# Substitutions in a minibinder against a glutaredoxin domain-containing protein

The starting design was a helical minibinder of 63 residues, modelled against a glutaredoxin domain-containing protein. All structures and binding outcomes described here were computed, and none was measured in an assay.

Target sequence: MSNVIFGKVNCPFCDNAKTLLDQKGYEYEYIDVGANSGNLQEMVKKVSDAVGYVPRTVPQIFIDSEYVGGYTELVAKNLPSKVELDFNNDDLGDL

Starting design: SNFARRNFPREYARLRDAFYFMLDVLGGIHSAREIARIFLSLVKDSPEMLMIAREVVEDYFNQ

The binder's helix 2 supplied most of the interface. Its Arg14 and Asp17 met target Arg56, Asp17 through a salt bridge, while Leu15 and Ala18 rested on target Val54. Binder Phe21 lay along the target's Arg56–Val58 loop, Met22 against target Leu40, Val25 against target Val33, and Leu26 against target Ser37 and Leu40. In the binder's next loop, Ile29 touched target Asn36. From helix 3, Ile38 reached target Gln41, and Leu42 reached target Gln41 and Val44.

## Trial 1: Leu26 to Val, Ile29 to Asn, Val43 to Met

Introducing these substitutions was predicted to lower binding sharply. The variant could not be placed reliably on the target. Shortening binder Leu26 and making position 29 polar may have weakened packing around target Asn36, Ser37 and Leu40, but the effects were not separable.

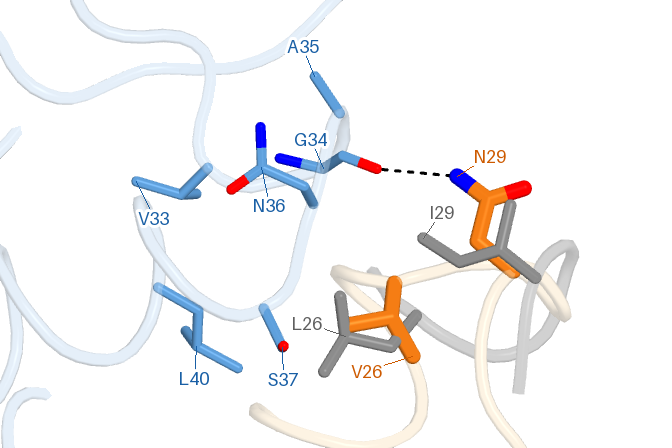
Leu26 to Val and Ile29 to Asn near target Asn36, Ser37 and Leu40, with old side chains gray, new ones orange and target residues blue. In every panel, a dashed line is a polar contact in that particular model; only those that persist from model to model count as bonds in the text.

## Trial 2: Leu42 to Tyr

With Leu42 to Tyr, predicted binding came out far weaker than for the starting design. Tyrosine still met target Gln41 and Val44, but binder Leu15 and Ala18 lost target Val54, and Ile38 lost target Gln41. The larger ring may have propped the surfaces apart.

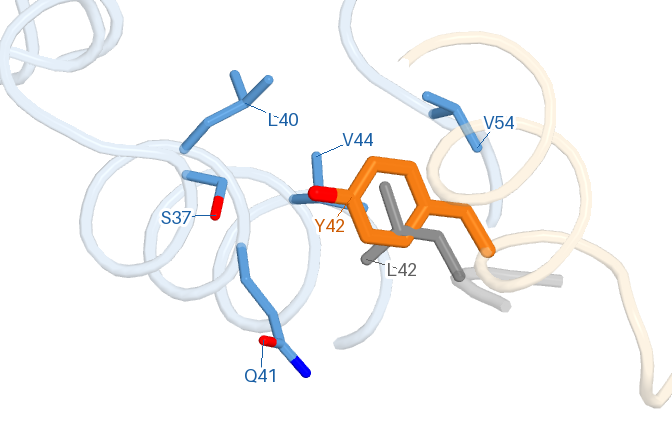
Leu42 to Tyr near target Gln41, Val44 and Val54.

## Trial 3: Leu42 to Val

Leu42 to Val favored binding in the model. Valine kept target Val44 and gave up target Gln41, suggesting that a compact hydrophobic group fitted better against this target helix. The substitution was carried forward.

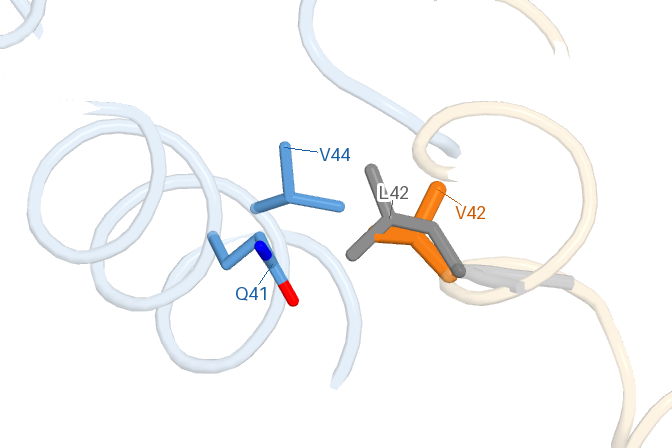
Leu42 to Val beside target Gln41 and Val44.

## Trial 4: Ala18 to Gly

For the Ala18 to Gly variant, binding was expected to be weaker than for the best design so far. Alanine had rested on target Val54, whereas glycine only grazed target Val54, Pro55 and Arg56. Removing the methyl group probably cost packing and helix stability.

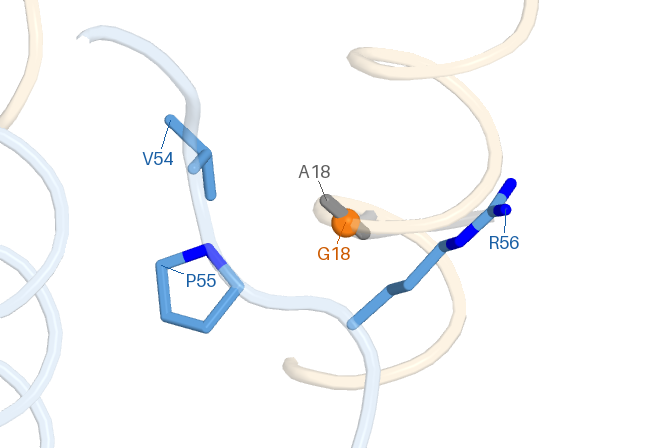
Ala18 to Gly beside target Val54, Pro55 and Arg56.

## Trial 5: Ile38 to Phe

The Ile38 to Phe variant was predicted to bind far worse. The ring kept target Gln41 and added target Leu40, while binder Val42 gained target Val54. These added contacts did not explain the loss.

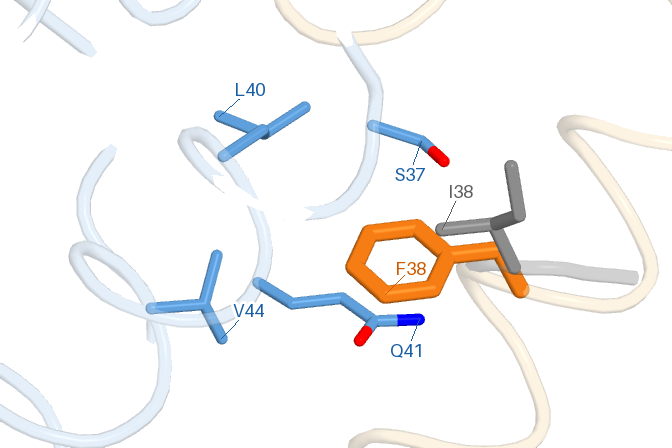
Ile38 to Phe near target Leu40 and Gln41.

## Trial 6: Ala18 to Glu, Phe21 to Tyr, Leu26 to Ser

When these substitutions were made, the modelled binder bound far worse. Its pose shifted, and the salt bridge from binder Asp17 broke. Phe21 had contacted target Met43 and Arg56–Val58, but tyrosine kept only Arg56. Binder Ser26 made no lasting contact, and Glu18 set a charge against target Val54. Together, the polar groups probably suited this largely nonpolar surface poorly.

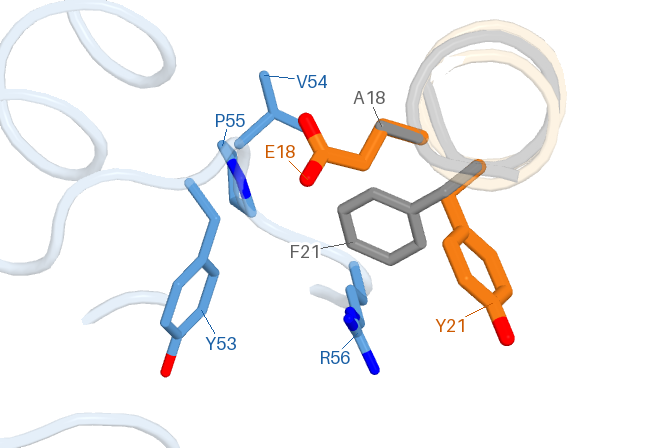
Phe21 to Tyr and Ala18 to Glu near target Val54 and Arg56, with the old binder laid onto the new pose.

## Trial 7: Met22 to Phe

Introducing Met22 to Phe was predicted to raise binding. Methionine had reached target Leu40, whereas the ring spanned target Leu40 and Val44. Binder Phe21 also gained target Leu40, although Arg14 no longer lay against target Arg56. Fuller coverage of the target helix's hydrophobic face was the likely benefit, and Phe22 was retained.

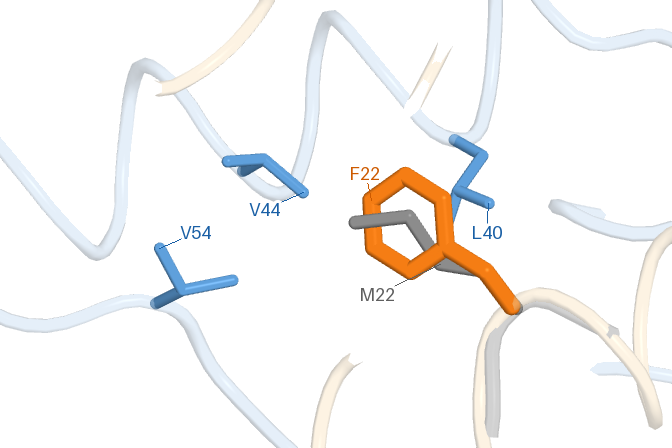
Met22 to Phe among target Leu40, Val44 and Val54.

## Trial 8: Asp17 to Met, His30 to Thr, Val43 to Ile

With these substitutions, computed binding came out weaker than for the best design so far. Binder Met17 still lay against target Arg56 but could not form a salt bridge. That loss was a plausible cause, though not isolated, since binder positions 30 and 43 made at most glancing contact.

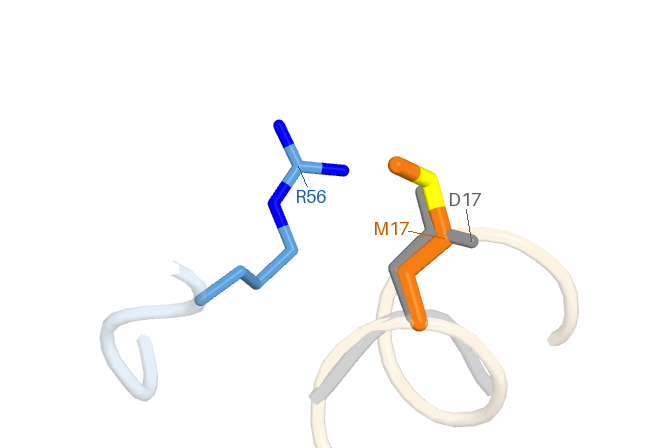
Asp17 to Met beside target Arg56.

## Trial 9: Met49 to Lys

Met49 to Lys, in binder helix 4, had a roughly neutral influence on predicted binding. Both side chains merely brushed target Gly52, and the substitution was not kept.

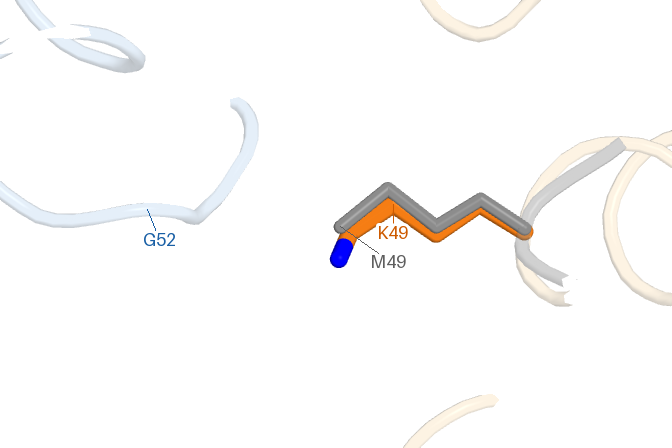
Met49 to Lys near target Gly52.

## Trial 10: Ala18 to Gly, Val25 to Thr, Ser41 to Glu

For this variant, binding was expected to be on par with the best design so far. Binder Thr25 kept target Val33, added target Leu40 and hydrogen-bonded to target Lys8, which also gained a salt bridge from binder Asp24. Binder Glu41 remained marginal, and Gly18 lost target Val54. The gains may have offset the cost of glycine. None of the substitutions was retained.

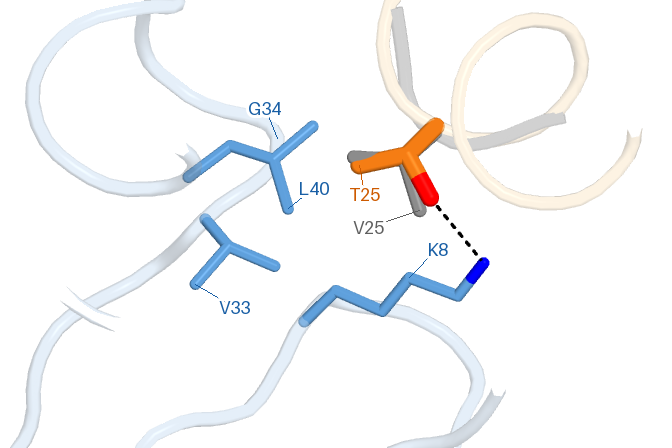
Val25 to Thr near target Lys8, Val33 and Leu40.

## Trial 11: Phe22 to Gln

The Phe22 to Gln variant was predicted to bind worse. Glutamine kept target Leu40 but not Val44, and binder Phe21 lost target Leu40. This reversed the packing gained with phenylalanine, consistent with a preference for a large nonpolar group here.

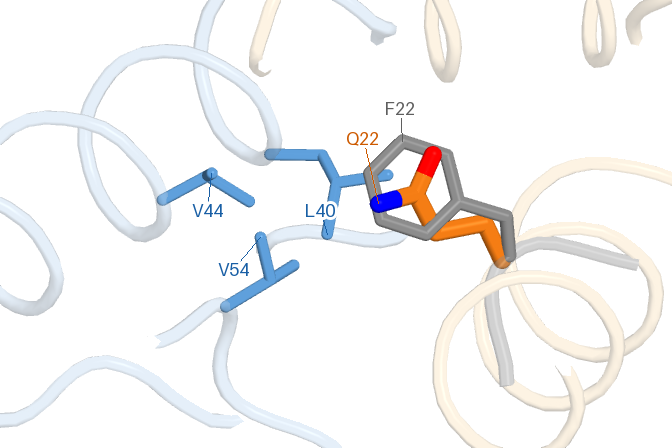
Phe22 to Gln among target Leu40, Val44 and Val54.

## Trial 12: Asn7 to Lys, Arg33 to Glu, Met49 to Lys

When these substitutions were made, the modelled binder bound better. Binder Lys49 now hydrogen-bonded to the backbone of target Gly52, while binder positions 7 and 33 had no persistent target contact before or after. Because Lys49 alone had been neutral, the hydrogen bond could not be given sole credit. All three substitutions were carried forward.

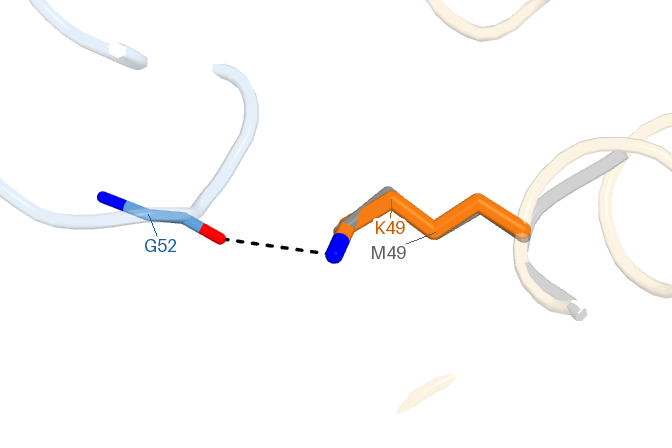
Met49 to Lys beside target Gly52.

## Trial 13: Leu15 to Ala, Ala18 to Arg, Phe22 to Tyr

Introducing these substitutions was predicted to lower binding greatly. No dependable pose emerged. A bulky arginine facing target Val54, a hydroxyl near target Leu40 and Val44, or the shortening of binder Leu15 could each have contributed.

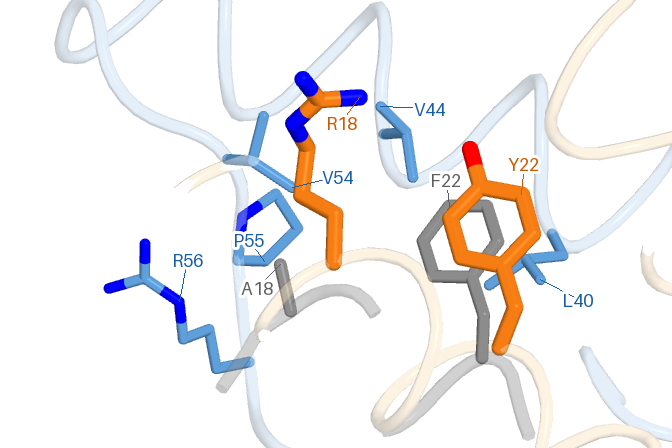
Phe22 to Tyr and Ala18 to Arg near target Leu40, Val44 and Val54.

## Trial 14: Arg14 to Leu, Phe21 to Asn, Ser41 to Asn

With these substitutions, predicted binding came out far weaker than for the best design so far. The binder's placement became uncertain. Replacing Arg14 removed a positive charge near target Arg56, but any benefit was outweighed, perhaps by the loss of the binder's Phe21 ring.

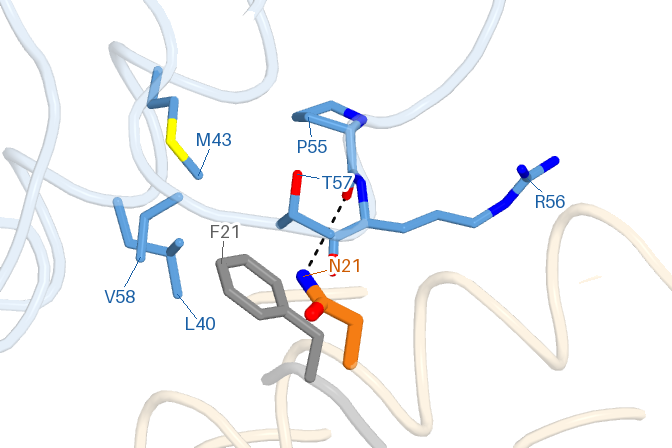
Phe21 to Asn near target Leu40, Met43 and Arg56–Val58.

## Trial 15: Leu26 to Phe

Leu26 to Phe strongly disfavored binding in the model. The ring kept target Ser37 and Leu40 and added target Gly34 and Asn36, but binder Phe21 lost target Leu40. The extra bulk may have disturbed the seating of helix 2.

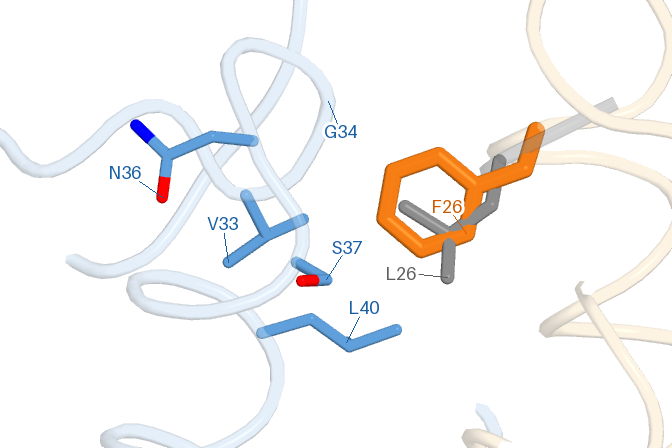
Leu26 to Phe near target Gly34, Asn36, Ser37 and Leu40.

## Trial 16: Phe21 to Glu

For the Phe21 to Glu variant, binding was expected to be far weaker than for the best design so far. The ring had joined target Leu40 and Met43 to the target's Arg56–Val58 loop, and without it no reliable complex was obtained. A carboxylate probably could not replace that hydrophobic packing, even near an arginine.

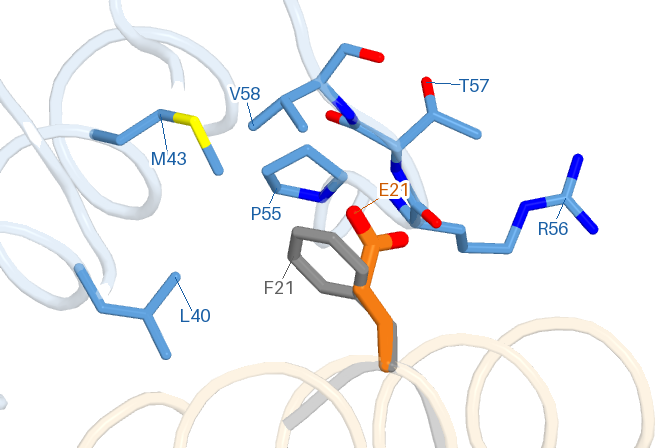
Phe21 to Glu near target Leu40, Met43 and Arg56–Val58, with the variant laid onto the earlier design's pose.

## Trial 17: Leu26 to Ala

The Leu26 to Ala variant was predicted to bind far worse. Alanine lost target Ser37 and scarcely reached target Leu40. Binder Phe21 also lost that leucine, although Phe22 gained target Val54. Together with the Phe26 result, this suggested a narrow size tolerance.

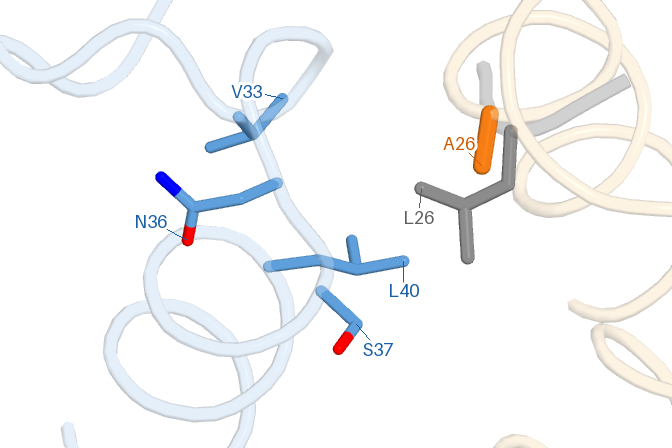
Leu26 to Ala near target Ser37 and Leu40.

## Trial 18: Ser41 to Gln

When Ser41 was changed to Gln, the modelled binder bound about equally well. Serine had only skimmed target Gln41, and its replacement held no consistent contact. Binder Arg14 was no longer close to target Arg56, without evident benefit. The substitution was not kept.

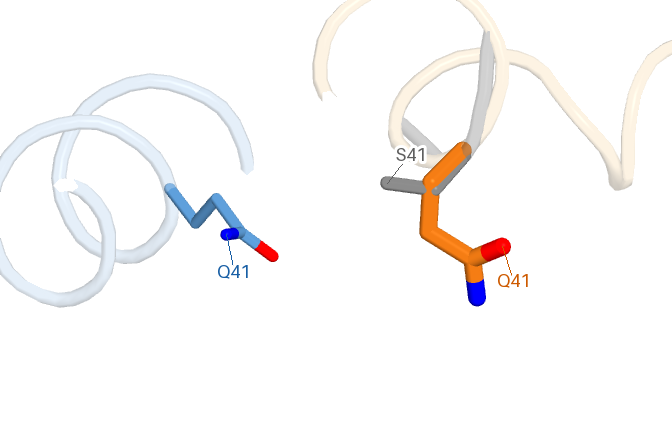
Binder Ser41 to Gln near target Gln41.

## The final design and the target's preferences

The best design overall came from trial 12 and carried Asn7 to Lys, Met22 to Phe, Arg33 to Glu, Leu42 to Val and Met49 to Lys. It was predicted to bind far better than the starting design, with a confidently modelled interface.

Final design: SNFARRKFPREYARLRDAFYFFLDVLGGIHSAEEIARIFLSVVKDSPEKLMIAREVVEDYFNQ

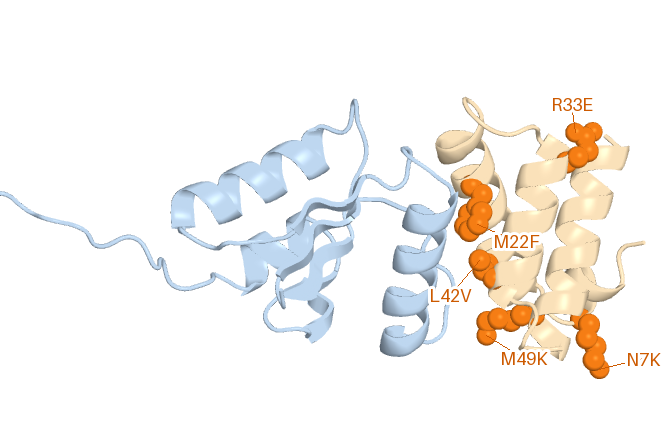
The final complex, with the target pale blue, the binder pale orange and side chains that differ from the start as orange spheres.

The predictions favored a closely fitted hydrophobic face on binder helix 2. Phe21 bridged target Leu40, Met43 and the Arg56–Val58 loop, Phe22 covered target Leu40 and Val44, and a medium-sized Leu26 met target Ser37 and Leu40. Compact side chains suited binder positions 18 (alanine, against target Val54) and 42 (valine, against target Val44), and isoleucine was preferred to phenylalanine at 38. Around this core, binder Val25 met target Val33, Asp17 paired with target Arg56, and Lys49 reached the target's Gly52 backbone, although none was shown to help on its own.

The predictions disfavored aromatic bulk at binder positions 26, 38 and 42, truncation at 18 and 26, and polar replacements for the rings at 21 and 22. Fit appeared to matter more than added contact, since larger side chains sometimes touched more of the target yet lowered predicted binding.